Engineer: The surface our nanobody covers is a mostly helical patch near the N-terminus of a bacterial DUF5655 domain-containing protein.

The target is: MTADELMFFSPMPDALPLYEILCDRLRAECPDTILKVQQSQITFKARYGFAFVSLRRMKGCPEVFMIVSFSLSHRLESPRIALAVEPYPGRWTHHMIISEMGQIDDELLDWLREAHDFALTK

The starting binder is: QWQLVESGGGLVQAGGSLRLSCTASGFPVSTDIMGWYRQTAGNEREWVAFIARRLYTAYADSVKGRFTISRDNAKNTVYLQMNSLKPEDTAVYYCAAWSALSPKGGHWGQGTPVTVSS

Co-folded model of the target and the binder:
């Protein structure tokens, strides 16, 4: 975990363990992932950005959280998705609220791997 | 039980130095993200510094070049060396730890007061 990643979580340090586990699992599943820390988000890139972590509060967020966002070619129909938008035709960006370790599970990693693979086909 | 105890606070003149210590019990400091926050009356806690498992460090802009966070695994202790102290550094300093092994979020010490006289 780099200094920039640590600084990104300074407003909500209790989310650091969630981010560390997500990042470790995602890099193990998608080892070609490049990470870029920006002011409002951390971007995971293959050819293009395929997933994002942010601390922007959404409706339904508990005190400690992170928002995990990822883009697919289709809309997921899962209660775990807090918001899904189609900013471009054929690209659905999904936003999930992650507030507990157990939410970083195989289903999420499967979705993130699918998002990674989708970014590679662009 | 996980416990963090800060020490080393006190009164110091501007331009002086202090070294804060944070000793952990119930867990090894080497396996966690450790940090220092500070708080003045009526304000939210302000981040000061982090140290990660692989000795990556990060600092708030207001303390860069003056403060150094370090870790001694043998003593299970994290330090904050504070040099070139300013009156604006006056606060209660809190040590904290975050671990993936603890689902309850961060663990905080009781705080150690630091007063920097002008």

How do they meet?

Analyst: Numbering each chain sequentially, binder Ile33, Tyr37, Trp47 and Phe50 cover the patch around target Leu6, Ser10 and Pro13. CDR2 reaches the target's N-terminus, and CDR3 meets its Asp14 and Pro17. All structures and binding effects here are computed, not measured.

Engineer: What does Arg54→Glu do in CDR2?

Analyst: Arg54 has no stable target contact. The substitution is predicted to boost binding, and this candidate becomes the current lead. Glu54 only grazes target Met1, and packing shifts elsewhere, so the reason is unclear.

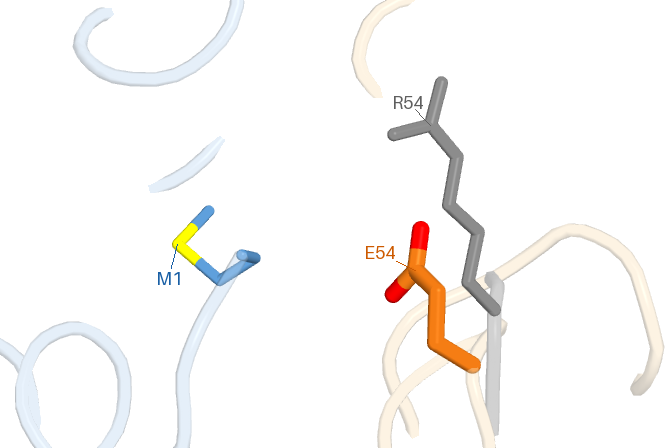
Arg54→Glu beside target Met1, with the old side chain gray, the new one orange and the target blue. In every panel, a dashed line is a polar contact in that particular model; the description keeps to bonds found in a majority of the models.

Engineer: And Arg53→Lys next door?

Analyst: Arg53 forms a salt bridge with target Glu20. Predicted affinity holds steady, so arginine stays. Lysine keeps the charge but loses the bridge, suggesting that this pairing adds little.

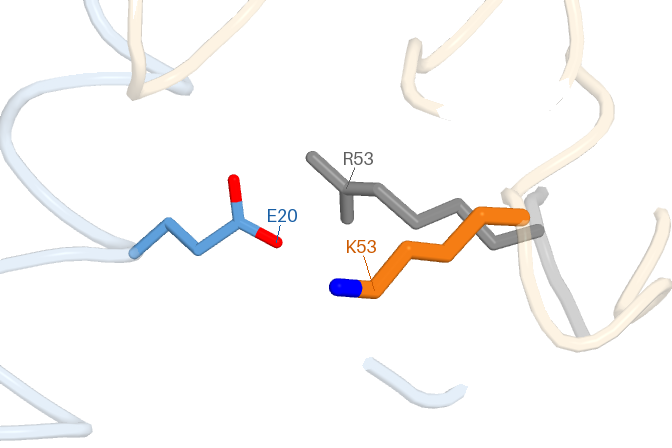
Arg53→Lys with target Glu20.

Engineer: What about Tyr56→Thr, also in CDR2?

Analyst: Tyr56 brushes target Met1, Thr2 and Leu6. Predicted affinity increases greatly, making this the current lead. Thr56 hydrogen-bonds to the Met1 backbone and rests against target Thr2 and Ala3. Binder Glu54 now bonds to that backbone too, while binder Ala52 and Ala58 meet target Leu6. The smaller polar side chain probably lets the loop settle closer.

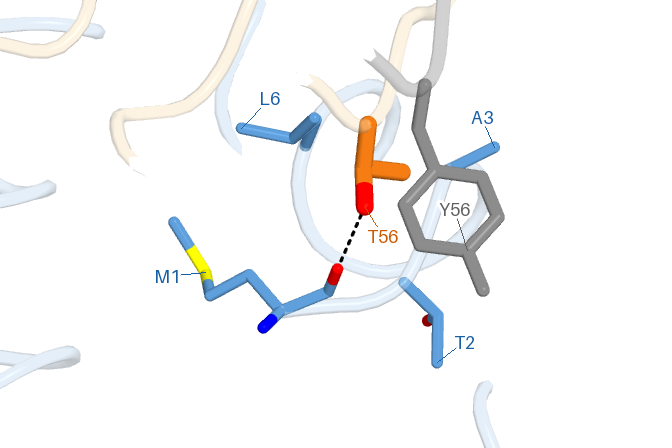
Tyr56→Thr with target Met1, Thr2, Ala3 and Leu6.

Engineer: How does Leu55→Gly fare?

Analyst: Leu55 sits in the same loop without a lasting target contact. Predicted binding is essentially unchanged, and leucine stays. Glycine finds no partner either, so this side chain seems dispensable.

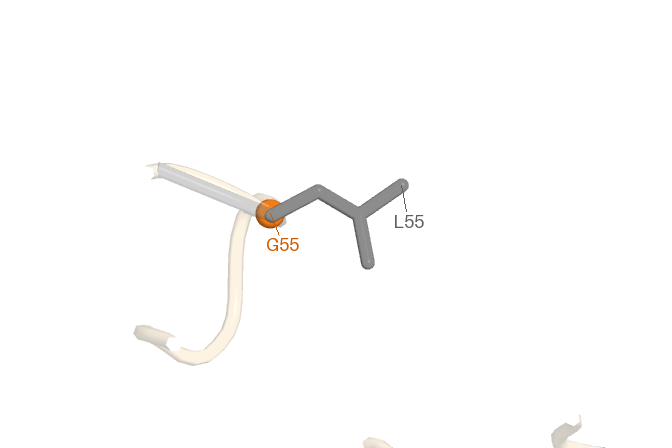
Leu55→Gly, with no target residue near enough to draw.

Engineer: And Thr57→Met?

Analyst: Thr57, in CDR2, skims target Ala3. Predicted affinity remains level, and the current lead stands. Methionine also just skims Ala3, its extra length apparently unused.

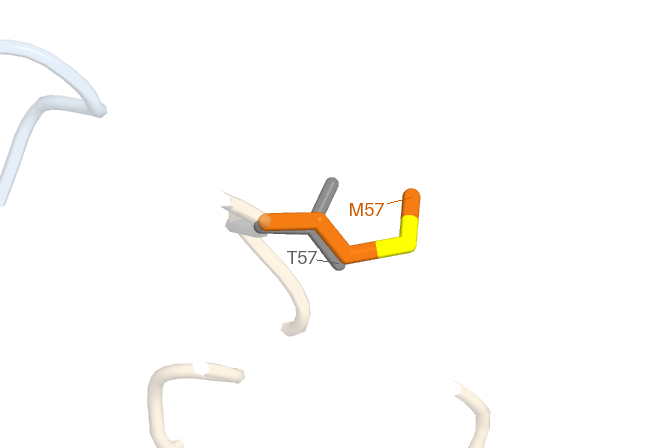
Thr57→Met, with no target residue close enough to show.

Engineer: In CDR3, what happens with Trp98→Leu?

Analyst: Trp98 lies against target Pro13, Asp14 and Pro17 and hydrogen-bonds to Asp14. Leucine is predicted to diminish binding sharply and is dropped. It reaches the prolines but loses Asp14, probably because it lacks the indole's breadth and NH donor.

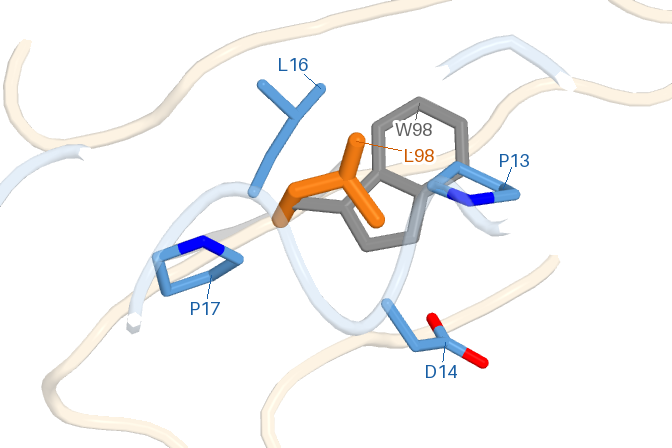
Trp98→Leu with target Pro13, Asp14, Leu16 and Pro17.

Engineer: What of Tyr59→Lys/Gly106→Ile together?

Analyst: Tyr59 in CDR2 grazes target Met7, and the backbone of Gly106 in CDR3 hydrogen-bonds to target Asp14. Predicted affinity is about the same, so neither is kept. Lys59 has no steady partner, and Ile106 trades the bond for packing against Asp14. Binder Thr56 loses its hydrogen bond, and binder Trp98 shifts toward target Pro13 and Leu16. Gains and losses may cancel.

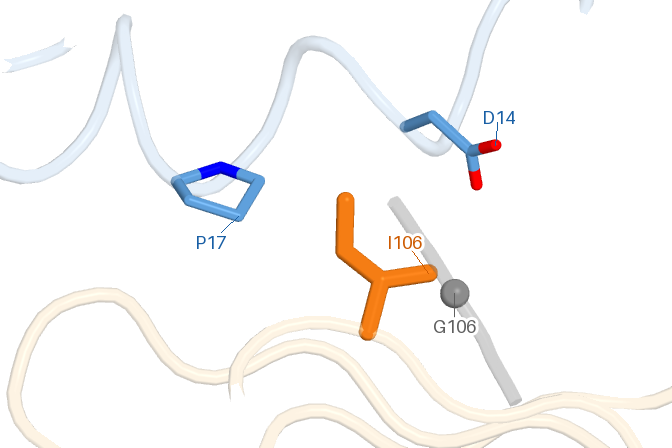
Gly106→Ile with target Asp14 and Pro17.

Engineer: How about Phe50→Trp?

Analyst: Phe50, in CDR2, nestles among target Leu6, Ser10, Pro13 and Leu16. Predicted affinity decreases steeply, so phenylalanine stays. Tryptophan keeps those contacts and adds target Phe9, but the binder's framework Tyr37 loses its hydrogen bond to the Ser10 backbone. The larger ring may disturb an already close fit.

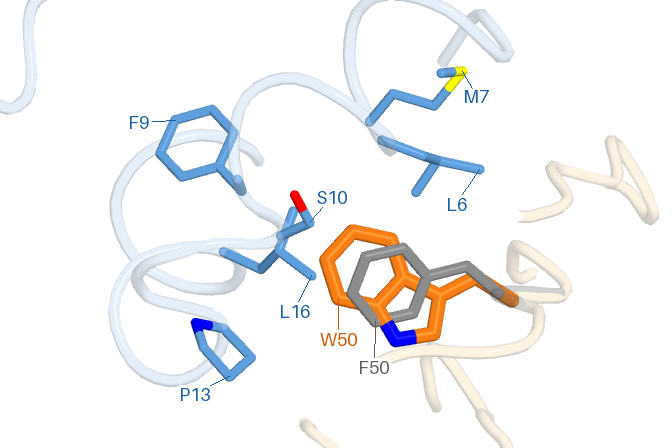
Phe50→Trp with target Leu6, Met7, Phe9, Ser10, Pro13 and Leu16.

Engineer: And Trp98→Tyr?

Analyst: Trp98 spans target Pro13, Asp14 and Pro17, bonding to Asp14. Tyrosine is predicted to diminish binding and is set aside. It preserves that packing without the bond, while binder Ile33 loses target Leu6 and binder Ala100 loses target Ile21. Its aromatic face seems to replace the indole only in part.

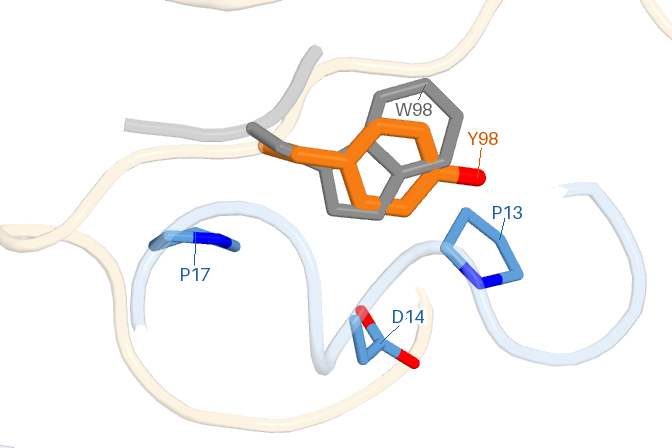
Trp98→Tyr with target Pro13, Asp14 and Pro17.

Engineer: What does Ala52→Val do?

Analyst: Ala52, in CDR2, touches target Leu6. With valine, predicted affinity decreases, so alanine remains. Leu6 is still covered, but binder Glu54 and Thr56 lose their bonds to target Met1, as does binder Gly106 to target Asp14. The branched side chain may nudge the binder out of position, despite new contacts from its Trp98 and Trp108.

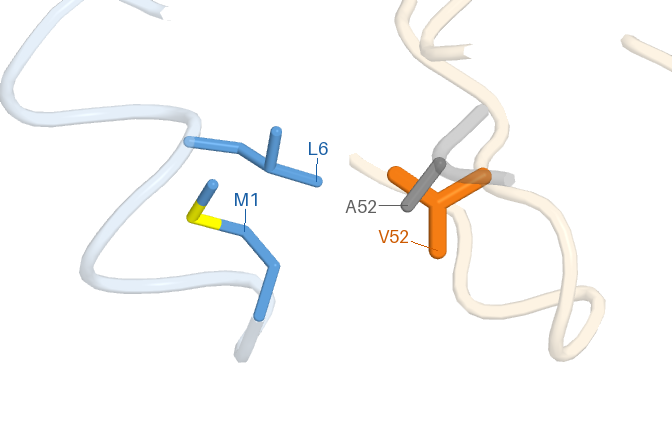
Ala52→Val with target Met1 and Leu6.

Engineer: And the combination Glu54→Ser/Trp98→Tyr?

Analyst: Glu54 bonds to the target's Met1 backbone, while Trp98 bonds to its Asp14 and covers the nearby prolines. This candidate is predicted to diminish binding greatly and is dropped. Ser54 makes no stable contact, and Tyr98 again packs without bonding. The decline exceeds that with tyrosine alone, suggesting that Glu54 contributes.

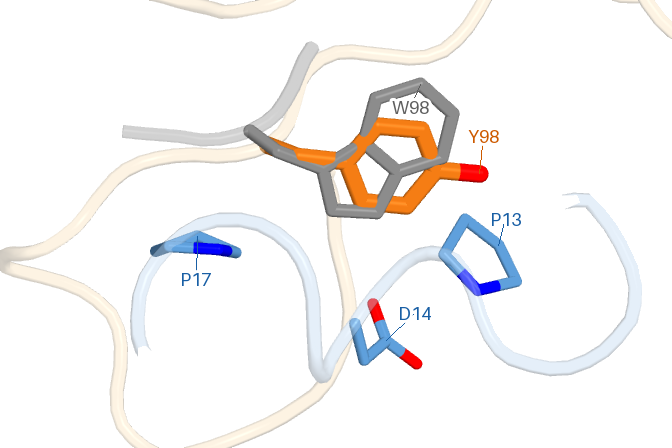
Trp98→Tyr, from the paired substitution, with target Pro13, Asp14 and Pro17.

Engineer: What about Pro103→Gln in CDR3?

Analyst: Pro103 leans on target Met101. No real change in binding is predicted, and proline stays. Glutamine meets Met101 too, so that contact apparently does not require a ring.

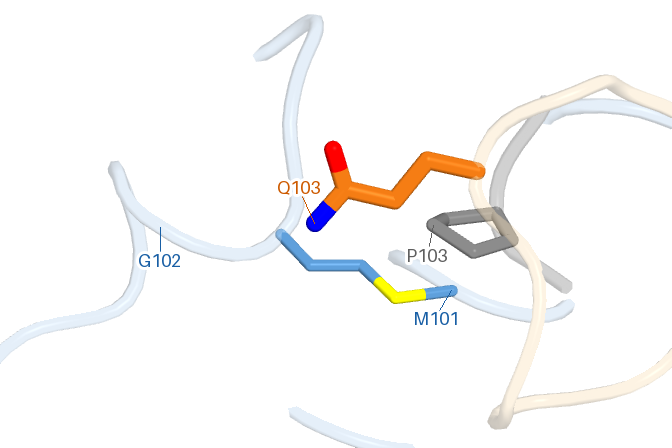
Pro103→Gln with target Met101 and Gly102.

Engineer: How does Asp32→Ala/Gly105→Arg compare?

Analyst: Asp32 in CDR1 has no persistent contact, and Gly105 in CDR3 brushes target Asp14. Predicted affinity increases, and both substitutions enter the current lead. Ala32 still has no partner, whereas Arg105 forms a salt bridge with Glu63 in a target loop. That bridge may help, as may removing negative charge from a binder facing an acidic surface, but their shares cannot be separated.

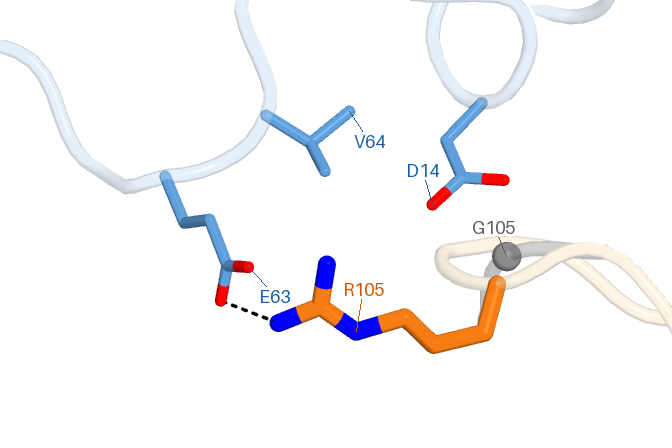
Gly105→Arg with target Asp14, Glu63 and Val64.

Engineer: And Ser99→Thr?

Analyst: Ser99, in CDR3, lightly touches target Pro17. Predicted binding stays level, so serine is retained. Threonine touches just as lightly, its added methyl finding nothing new.

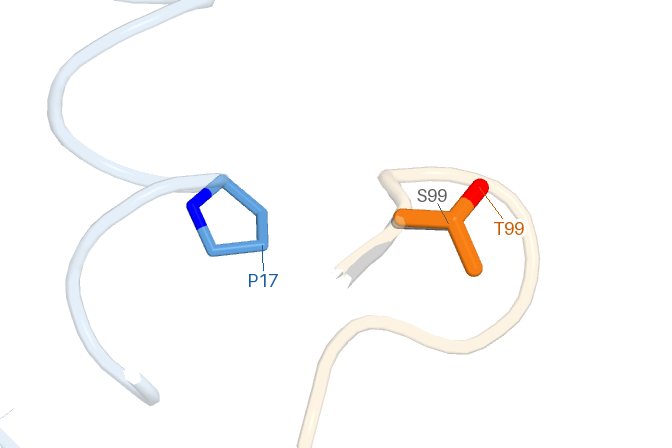
Ser99→Thr with target Pro17.

Engineer: What happens with Trp98→Asn?

Analyst: Trp98 still covers target Pro13, Asp14 and Pro17, with its bond to Asp14. Predicted affinity decreases sharply, and tryptophan stays. Asparagine touches the prolines and bonds to both Asp14 and the Pro13 backbone, but no longer packs against Asp14. Hydrogen bonding apparently cannot make up for the missing broad ring.

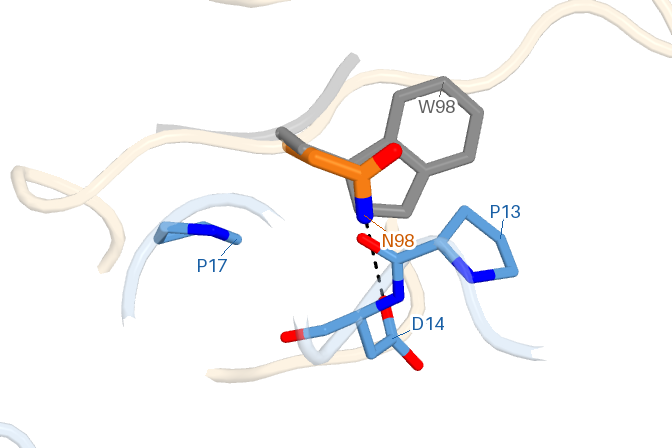
Trp98→Asn with target Pro13, Asp14 and Pro17.

Engineer: And Thr56→Pro?

Analyst: Thr56 bonds to the target's Met1 backbone and rests on its Thr2. Proline is predicted to diminish binding, so the current lead stands. It keeps the Thr2 contact but cannot donate a hydrogen bond, and binder Glu54 loses its Met1 bond as well. A looser hold on the N-terminus is the likely cost.

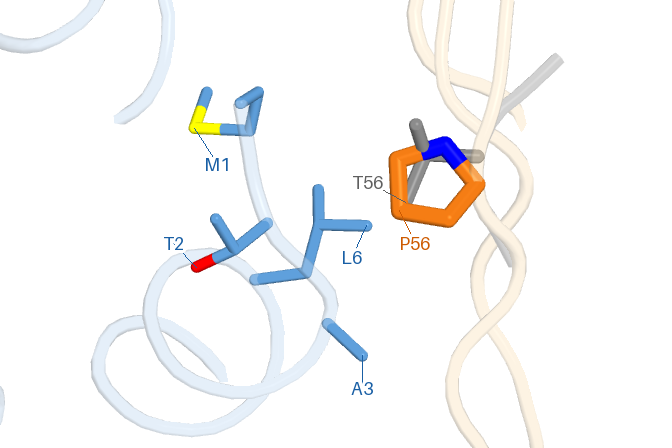
Thr56→Pro with target Met1, Thr2, Ala3 and Leu6.

Engineer: What about Phe50→Trp/Arg105→His?

Analyst: Phe50 sits among target Leu6, Ser10, Pro13 and Leu16, and Arg105 pairs with target Glu63. Predicted affinity decreases greatly, so neither substitution is kept. Trp50 again adds target Phe9, while binder Tyr37 loses Ser10 and Pro13. His105 gives up the bridge and merely grazes target Asp14. Trp50 alone caused a large predicted decline, so histidine's share is uncertain.

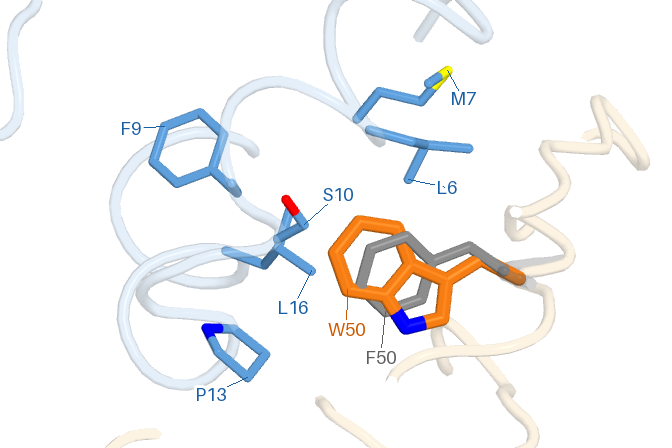
Phe50→Trp, from the paired substitution, with target Leu6, Met7, Phe9, Ser10, Pro13 and Leu16.

Engineer: Which candidate ranks highest overall?

Analyst: The one carrying Asp32→Ala/Arg54→Glu/Tyr56→Thr/Gly105→Arg. Its predicted affinity is far above that of the start, and its interface is modelled with confidence.

Its sequence is: QWQLVESGGGLVQAGGSLRLSCTASGFPVSTAIMGWYRQTAGNEREWVAFIARELTTAYADSVKGRFTISRDNAKNTVYLQMNSLKPEDTAVYYCAAWSALSPKRGHWGQGTPVTVSS

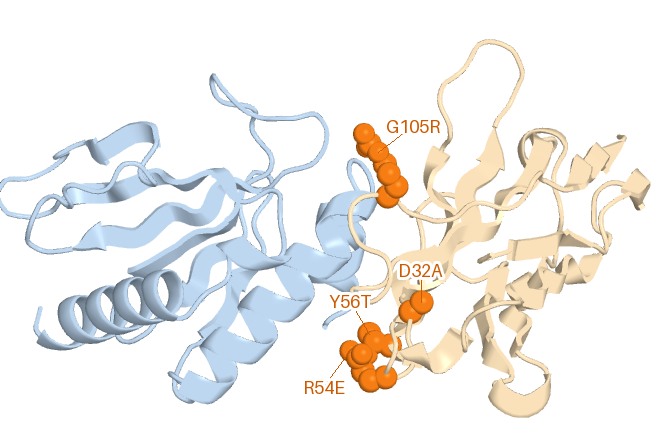
The final complex, with the target pale blue, the binder pale orange and side chains that differ from the start as orange spheres.

Engineer: So what does this target want from a binder?

Analyst: The predictions favor closely fitted aromatics over the helical patch. Binder Trp98 supplies both a broad face for target Pro13 and Pro17 and a donor for target Asp14. Binder Phe50 fits between target Leu6 and Leu16, supported by the binder's Ile33, Tyr37 and Trp47.

At the edges, they favor a compact hydrogen-bonding threonine at binder position 56 and glutamate at 54, both holding the target's Met1 backbone, with a small alanine at 52. Binder Arg105, reaching target Glu63, is favored together with binder Ala32.

They argue against replacing Trp98, enlarging binder positions 50 or 52, or placing tyrosine or proline at 56. The substitutions at 53, 55, 57, 99 and 103, and the pair at 59 and 106, are tolerated without predicted gain.